Side-chain edits to an antibody Fv against aminoacyl-tRNA hydrolase

The target is aminoacyl-tRNA hydrolase: MEMKLYCLTNMYCQGVQAGIQAFHAGVKLIKEYEGTAFSTIIDEWYYEHETIVVLNAGGHDKLNSYYNNLSKQGKVPFAKFNEAGLNDAITCVAVLCTSEMIEDMAVMRMNLPAGDQLMQVKYGALFDTLKAISTMRTI

The starting Fv is: VH: EVQLVESGAEVKKPGSSVKVSCKASGYTFRDYSIHWVRQAPGQGLEWMGGILLKYGRLYYAQKFQGRVTITADESTSTAYMELSSLRSEDTAVYYCARMGGNPSPGLDVWGQGTTVTVSS VL: QSALTQPASVSGSLGQSVTISCTGTSSDDRRLGYVSWYQQHPGKAPNLMIYETTRQSGVSNRFSGSKSGNTASLTISGLQAEDEADYYCSSVAGKEFLVFGGGTKLTVL

Backbone model:
């Protein structure tokens, strides 16, 4: 199973705009981690996998919550974009998920309480964001 | 069996350069990064930089930027670290180490270390 | 300030447990990332013991790693004489590719 770059876009950015915001957040992610150890994970995604998934992630409150939760973990690269033309509204959160996380998100999608308890232990602060991603719709 | 074998000890004068080699065996050399870590006498471990051939990446610690050059030769499965403008405080044991698979960033295989002594 | 802070030394008696801490700073916008623990006996290269919470092949189950917030811990139970060594943590936190802690000398009494 491959790694994927998940772009959690603001529900008020539709069509081409959602794609533009996803592109901005993706570029932020690549640039912010350049020269760090996380560049090795980004390189693997870039050269070997390339998959981008653009999702409807709800409004700015939800996007801020996802970003804040991601800021409490140190295992995967993530970034956000704030659109100056929209009063600096947060428009996208990008996160690069490993193949293991994607497999686990498929389990989270089943909504089984015992499975969710195991994943809460495994992922800690990252769990709520991964669970949410597992149920979001593509654009 | 994965192994890293380093070149022999060196005695150098201040202002000169040293080039340490690290020959790898037992795995696909280009697929794993090689890193250089030094340890001055009685001191801790200090990461210097690394190289990953698969994606053409070089990494340098900010402290050593401009003085260290890391290269590799895939045909001989050998990594090199060259440190220039040597000073007495560069006296240390220089290790090469392999970083495990991605995202497993632990240094799972180490060379035996190369002692470099810088004295006038 | 991306340094990893370890106590300079810890000690324990044979058969007891000790815990070595490794604390990162949060000044760089990055949380403490993947943490590894290394054991180094005098005159020898470091040896990878634990990556995150996973023991490497051949490492006794007396060694365990944990992480909470910006602090990682190595716990050694059932202390034996051969556990006397220097212990280093490493992480990918901060702006450097790899950062080591200052090291902890474990003395077995």
């Amino acid at each position: 199973m491959e790694m994927k770059l998940y772009c959690l876009t603001n529900m008020y950015c539709q069509g081409v705009q959602a794609g533009i915001q996803a592109f901005h957040a993706g570029v932020k992610l690549i640039k912010e981690y350049e020269g760090t150890a996380f560049s090795t994970i980004i390189d693997e995604w870039y050269y070997e996998h390339e998959t981008i998934v653009v999702l409807n992630a709800g409004g700015h409150d939800k996007l801020n919550s996802y970003y804040n939760n991601l800021s409490k973990q140190g295992k995967v690269p993530f970034a956000k974009f704030n659109e100056a033309g929209l009063n600096d509204a947060i428009t996208c959160v990008a996160v690069l998920c490993t193949s293991e996380m994607i497999e686990d998100m498929a389990v989270m999608r089943m909504n089984l309480p015992a499975g969710d308890q195991l994943m809460q232990v495994k992922y800690g602060a990252l769990f709520d964001t991964l669970k949410a991603i597992s149920t979001m719709r593509t654009i | 069996e994965v192994q890293l074998v380093e070149s022999g000890a060196e005695v150098k004068k201040p202002g000169s350069s040293v080039k340490v080699s690290c020959k790898a065996s037992g795995y696909t050399f280009r697929d794993y990064s090689i890193h250089w870590v030094r340890q001055a006498p009685g001191q801790g471990l200090e990461w210097m930089g690394g190289i990953l051939l698969k994606y053409g990446r070089l990494y340098y610690a900010q402290k050593f930027q401009g003085r260290v050059t890391i290269t590799a030769d895939e045909s001989t499965s050998t990594a090199y670290m060259e440190l220039s403008s040597l000073r007495s405080e560069d006296t240390a044991v220089y290790y090469c180490a392999r970083m495990g698979g991605n995202p497993s960033p632990g240094l799972d295989v180490w060379g035996q270390g190369t002692t470099v002594t810088v004295s006038s | 300030q991306s340094a990893l802070t370890q106590p300079a030394s810890v000690s324990g008696s044979l058969g007891q447990s000790v815990t070595i801490s490794c604390t990162g700073t949060s000044s760089d916008d990055r949380r403490l990332g993947y943490v590894s623990w290394y054991q180094q006996h005098p005159g020898k290269a470091p040896n990878l013991m634990i990556y995150e919470t996973t023991r490497q092949s051949g490492v006794s189950n007396r060694f365990s790693g944990s992480k909470s917030g910006n602090t990682a811990s190595l716990t050694i139970s059932g202390l034996q004489a051969e556990d006397e060594a220097d212990y280093y943590c490493s992480s990918v936190a901060g702006k450097e590719f790899l950062v080591f802690g200052g090291g902890t000398k474990l003395t077995v009494l």

Numbering runs sequentially along each chain, not by an antibody scheme. Binder residues always carry VH or VL, and all others are the target's. Every structure and binding effect here comes from computation, with nothing measured.

The site centres on a target helix running from about A37 to E48. VH faces its acidic D43, E44 and E48, while VL covers nonpolar A37 and F38 and reaches a second stretch, K72 to K75. Each trial starts from the incumbent, the best design so far.

Trial 1 changes R to G at VL position 30 and F to W at VL position 97. The status of this pair: predicted affinity falls far below the incumbent's. VL R30 originally lies against Y33, and VL F97 against T36, A37 and T40. The variant cannot be placed reliably, so any explanation is tentative: tryptophan may crowd the start of the helix, or glycine may loosen its loop.

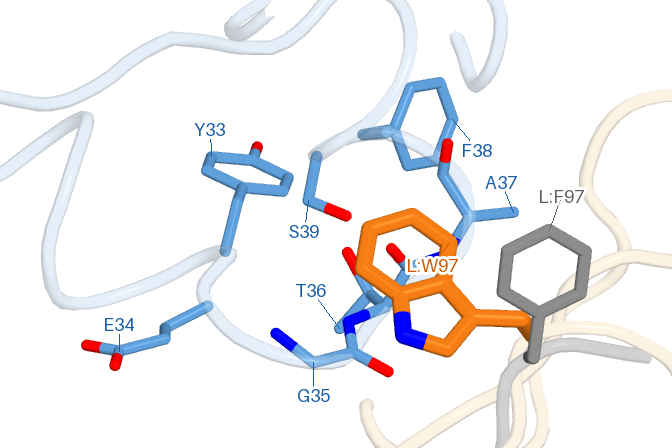
F to W at VL position 97, overlaid on the earlier pose near T36 and A37, with the old side chain gray, the new one orange and the target blue. Only one of the repeated predictions is pictured each time, with dashes for its possible hydrogen bonds; only those that persist from model to model count as bonds in the text.

Trial 2 changes N to S at VH position 102 and P to F at VH position 105. So here's the deal: this variant is predicted to bind better, and both edits carry forward. VH N102 hydrogen-bonds to T40 and E44 and rests on T40 and I41, whereas serine keeps only the E44 bond. VH P105 has no stable contact, but phenylalanine reaches A37 and I41. Covering that nonpolar patch may outweigh the losses, which include VH P103 on I41 and VL V92 on F38, though either edit could be responsible.

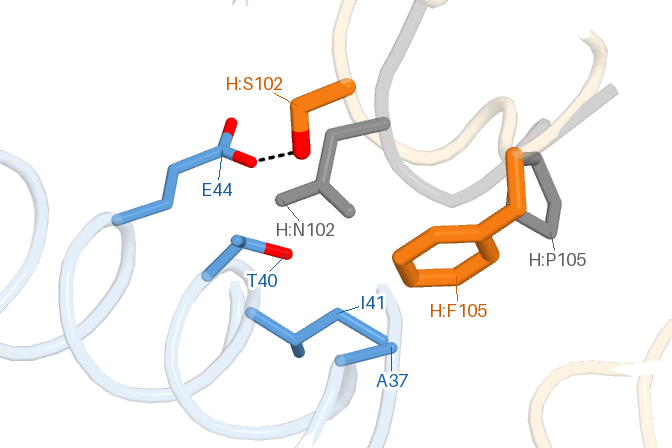
N to S at VH position 102 and P to F at VH position 105, beside target A37, T40, I41 and E44.

Trial 3 changes K to N at VH position 54 and F to S at VH position 105. Predicted affinity drops sharply. In the incumbent, VH K54 forms a salt bridge with E48 and VH F105 covers A37 and I41. No dependable pose emerges, plausibly because a charge pair and a nonpolar surface disappear together.

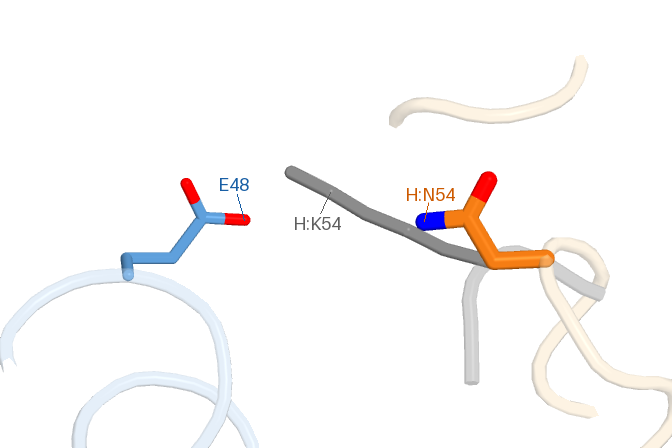
K to N at VH position 54, overlaid on the earlier pose near target E48.

Trial 4 changes R to H at VH position 57 and E to V at VL position 52. With these built in, the target is expected to find the Fv a far looser partner. The incumbent has salt bridges from VH R57 to D43 and from VL E52 to K75. The variant's placement is uncertain, but neither mostly neutral histidine nor valine is likely to replace those charges.

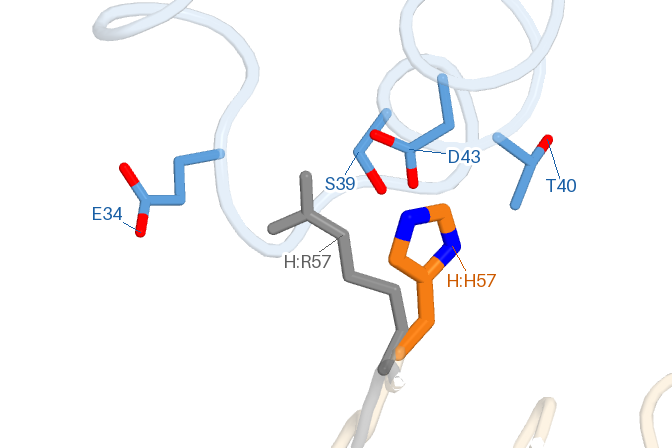
R to H at VH position 57, overlaid on the earlier pose near target S39, T40 and D43.

Trial 5 changes R to L at VL position 30 and L to F at VL position 32. Its status: computed affinity is lower than the incumbent's. VL R30 now only grazes Q73, and leucine makes no lasting contact. VL L32 brushes G74, while phenylalanine settles against Q73. That added contact does not explain the decline, although polar glutamine may offer a ring little reward.

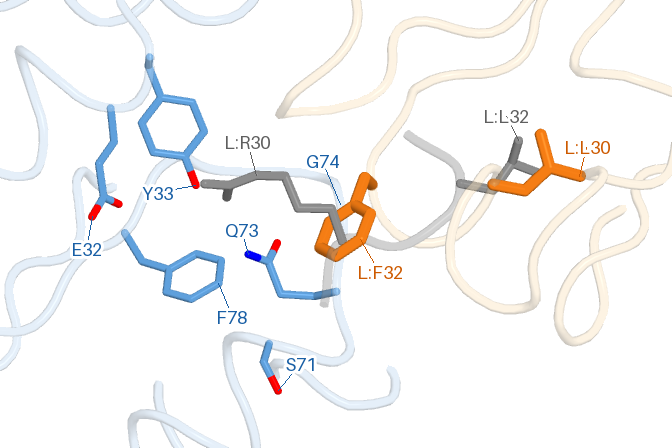
R to L at VL position 30 and L to F at VL position 32, with target Y33, S71, Q73 and G74.

Trial 6 changes G to F at VH position 101 and D to V at VL position 29. Here the deal is better predicted binding, and both edits join the incumbent. Neither position holds a steady contact before or after, though VL V92 regains F38. Direct contacts don't explain this one; a shift in loop shape is a possibility.

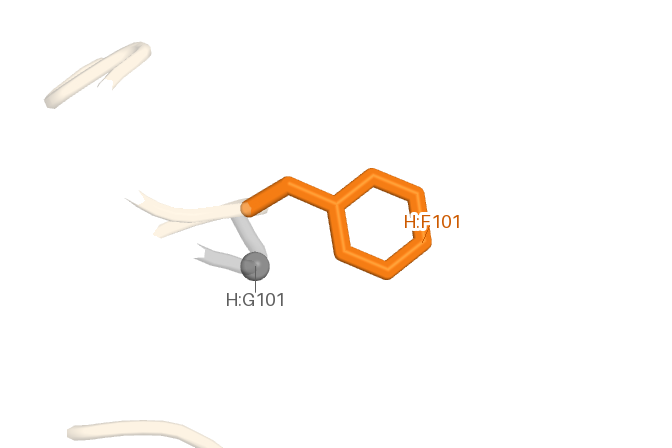
G to F at VH position 101, with no target residue near enough to draw.

Trial 7 changes R to H at VL position 31 and F to I at VL position 97. Predicted affinity goes down a long way. VL H31 keeps arginine's packing against K72 and Q73 and adds a hydrogen bond to the S71 backbone. VL I97 keeps A37 but loses T36 and T40. The missing ring looks the likelier cause, since isoleucine spans less of the helix.

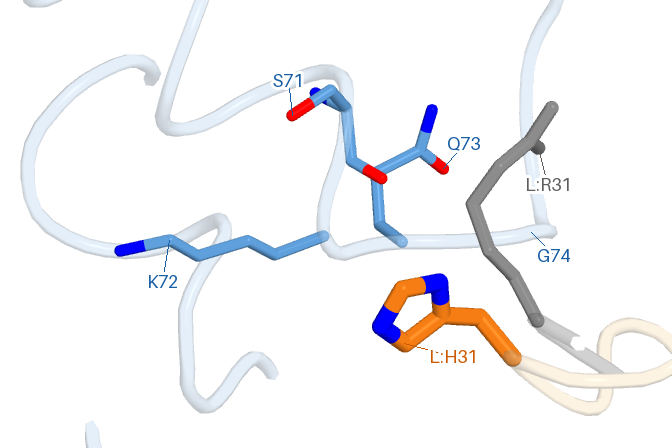
R to H at VL position 31, beside target S71, K72, Q73 and G74.

Trial 8 changes Y to Q at VH position 59 and V to F at VL position 92. Engineer these in, and the modelled Fv becomes a much weaker partner. VH Y59 ordinarily rests on G35 and hydrogen-bonds to S39, while VL V92 fits against A37 and F38. With no trustworthy pose, one can only suspect that glutamine lacks the needed flat surface or that phenylalanine is too large.

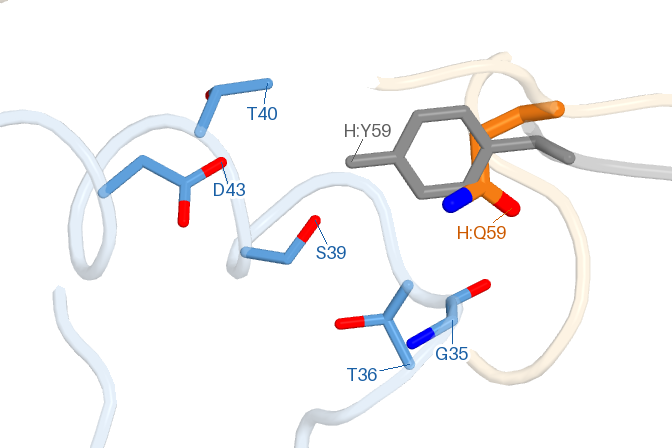
Y to Q at VH position 59, near target G35, T36 and S39.

Trial 9 changes L to H at VH position 52 and Y to R at VH position 59. The status here: predicted affinity is greatly diminished. VH L52 only skims T40 in the incumbent, close to where VH Y59 holds G35 and S39. The variant has no convincing placement, perhaps because both replacements bring more polar groups into a close-fitting area.

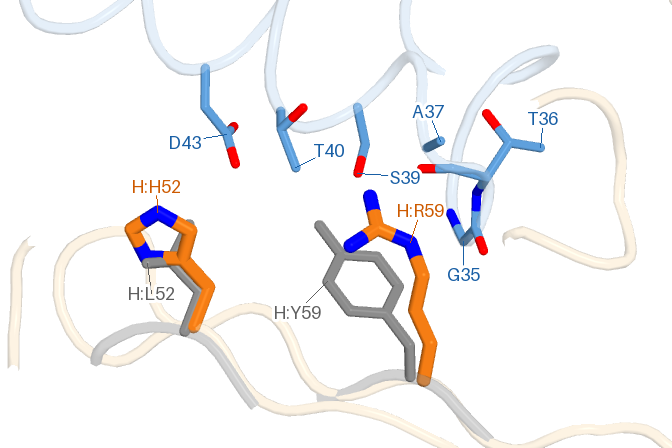
L to H at VH position 52 and Y to R at VH position 59, overlaid on the earlier pose near target G35, S39 and T40.

Trial 10 changes F to L at VH position 105 and R to S at VL position 31. The deal with this variant is that predicted binding stays about the same, so the incumbent stands. VH L105 lets go of A37 and I41, VL S31 lets go of K72 and Q73, and VL R30 picks up S71. Either that gain compensates, or the lost contacts matter less than they appear to.

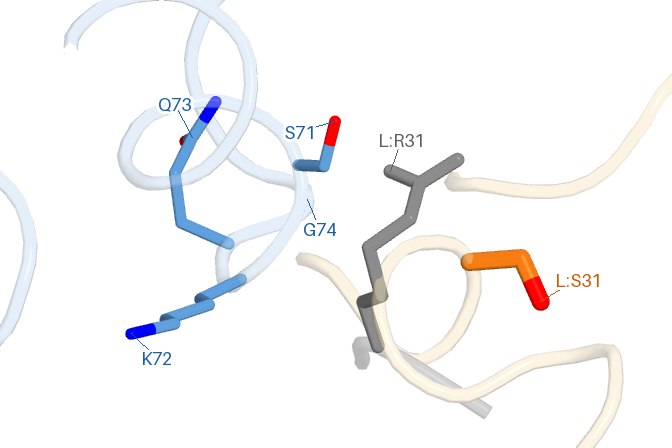
R to S at VL position 31, beside target S71, K72 and Q73.

Trial 11 changes Y to V at VH position 59 and Y to F at VL position 34. Computed affinity falls steeply. VH V59 loses the S39 hydrogen bond and scarcely reaches G35. VL F34 still lies against F38 and K75 but, lacking the hydroxyl, loses the bond to the K75 backbone. VH R57 gains packing on D43, yet that apparently cannot offset what one or both tyrosines supply.

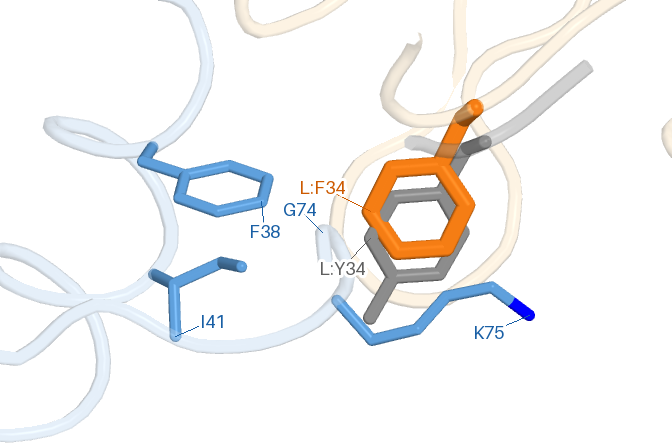
Y to F at VL position 34, near target F38, I41 and K75.

Trial 12 changes F to Y at VH position 105 and V to A at VL position 92. Given these edits, the target is predicted to find the Fv a looser partner. VH Y105 no longer holds A37 and I41, and VL A92 hardly reaches valine's partners, A37 and F38. Since trial 10 tolerates losing the first set of contacts, the shortened VL side chain is a reasonable suspect, though the new hydroxyl could also cost something.

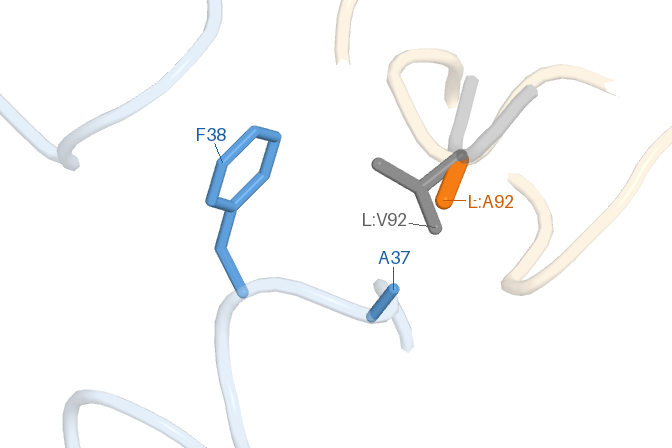
V to A at VL position 92, beside target A37 and F38.

Trial 13 changes R to V at VH position 57 and Y to T at VH position 59. As for its status, modelled affinity is far below the incumbent's. No reliable pose is found. These short, branched side chains probably cannot replace arginine's salt bridge to D43 or tyrosine's reach to G35 and S39.

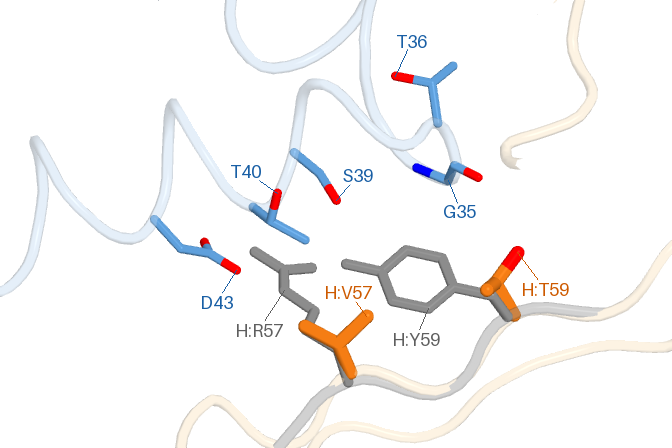
R to V at VH position 57 and Y to T at VH position 59, overlaid on the earlier pose near target G35, S39 and D43.

Trial 14 changes K to E at VH position 54 and G to A at VL position 94. Here's the deal: it is predicted to bind much worse. In this incumbent VH K54 only brushes E48, as VL G94 does T36, and the variant cannot be positioned with confidence. Such light contacts explain little, but glutamate could repel E48, and alanine could strain a turn that relies on glycine.

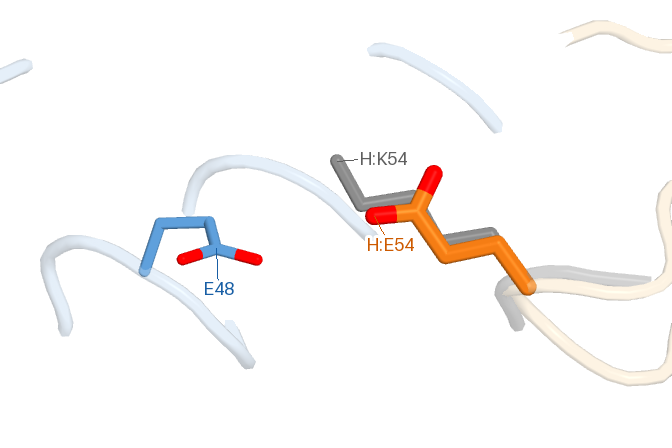
K to E at VH position 54, overlaid on the earlier pose near target E48.

Trial 15 changes K to H at VH position 54 and Y to H at VH position 55. Predicted affinity goes down. VH H54 grazes E48 much as lysine does. VH Y55 lies across D43, E44 and Y47 and hydrogen-bonds to E48, while the smaller histidine retains only Y47. That reduced coverage probably accounts for the decline, even though VH Y59 gains T40.

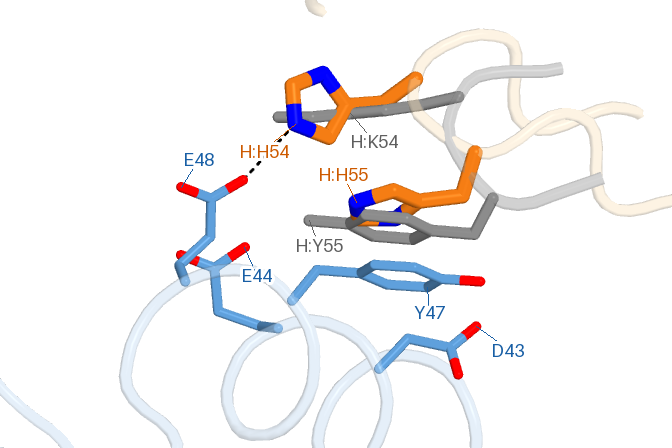
K to H at VH position 54 and Y to H at VH position 55, with target D43, E44, Y47 and E48.

Trial 16 changes Y to R at VH position 59 and F to L at VL position 97. If these go in, the Fv is expected to be a far looser partner. The incumbent's two rings together cover G35, T36, A37, S39 and T40. The variant yields no credible pose, which suggests that arginine and leucine together cannot reproduce that fit.

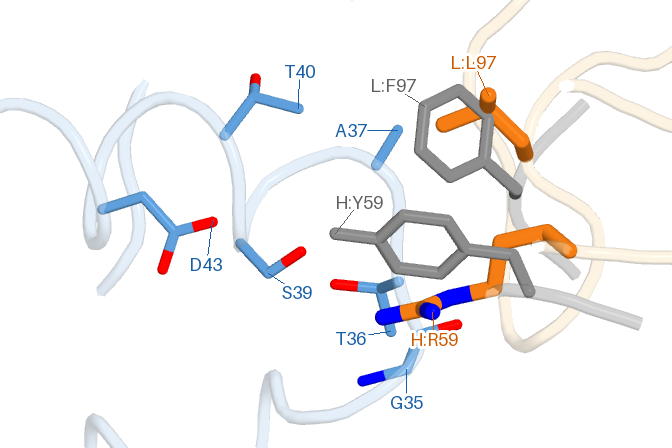
Y to R at VH position 59 and F to L at VL position 97, near target G35, T36, A37, S39 and T40.

The best design overall comes from trial 6 and is predicted to bind far better than the start. It carries VH F101, VH S102, VH F105 and VL V29, and its interface is modelled with confidence: VH: EVQLVESGAEVKKPGSSVKVSCKASGYTFRDYSIHWVRQAPGQGLEWMGGILLKYGRLYYAQKFQGRVTITADESTSTAYMELSSLRSEDTAVYYCARMGFSPSFGLDVWGQGTTVTVSS VL: QSALTQPASVSGSLGQSVTISCTGTSSDVRRLGYVSWYQQHPGKAPNLMIYETTRQSGVSNRFSGSKSGNTASLTISGLQAEDEADYYCSSVAGKEFLVFGGGTKLTVL

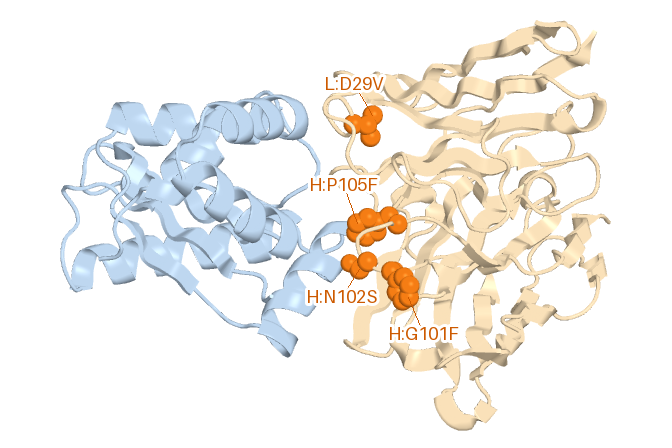
The final complex, with the target pale blue, the binder pale orange and the side chains that differ from the start as orange spheres.

So what does this target want? The edits all come in pairs, so individual roles remain inferences. The predictions favor aromatic rings along the helix: VH Y59 at G35 and S39, VL F97 at T36, A37 and T40, and VH Y55 across D43, E44 and Y47 with its bond to E48. They also favor complementary charges, VH R57 for D43 and VL E52 for K75, plus the VL Y34 hydroxyl for the K75 backbone. Mid-sized, nonpolar VL V92 suits A37 and F38. VH P103 and VH F105 cover I41, although the contacts of VH F105 and VL R31 look negotiable.

The predictions argue against replacing VH Y59 or VL F97, since every variant that does so fares far worse. They also discourage neutralizing the salt bridges, resizing VL V92, or placing an acid opposite E48.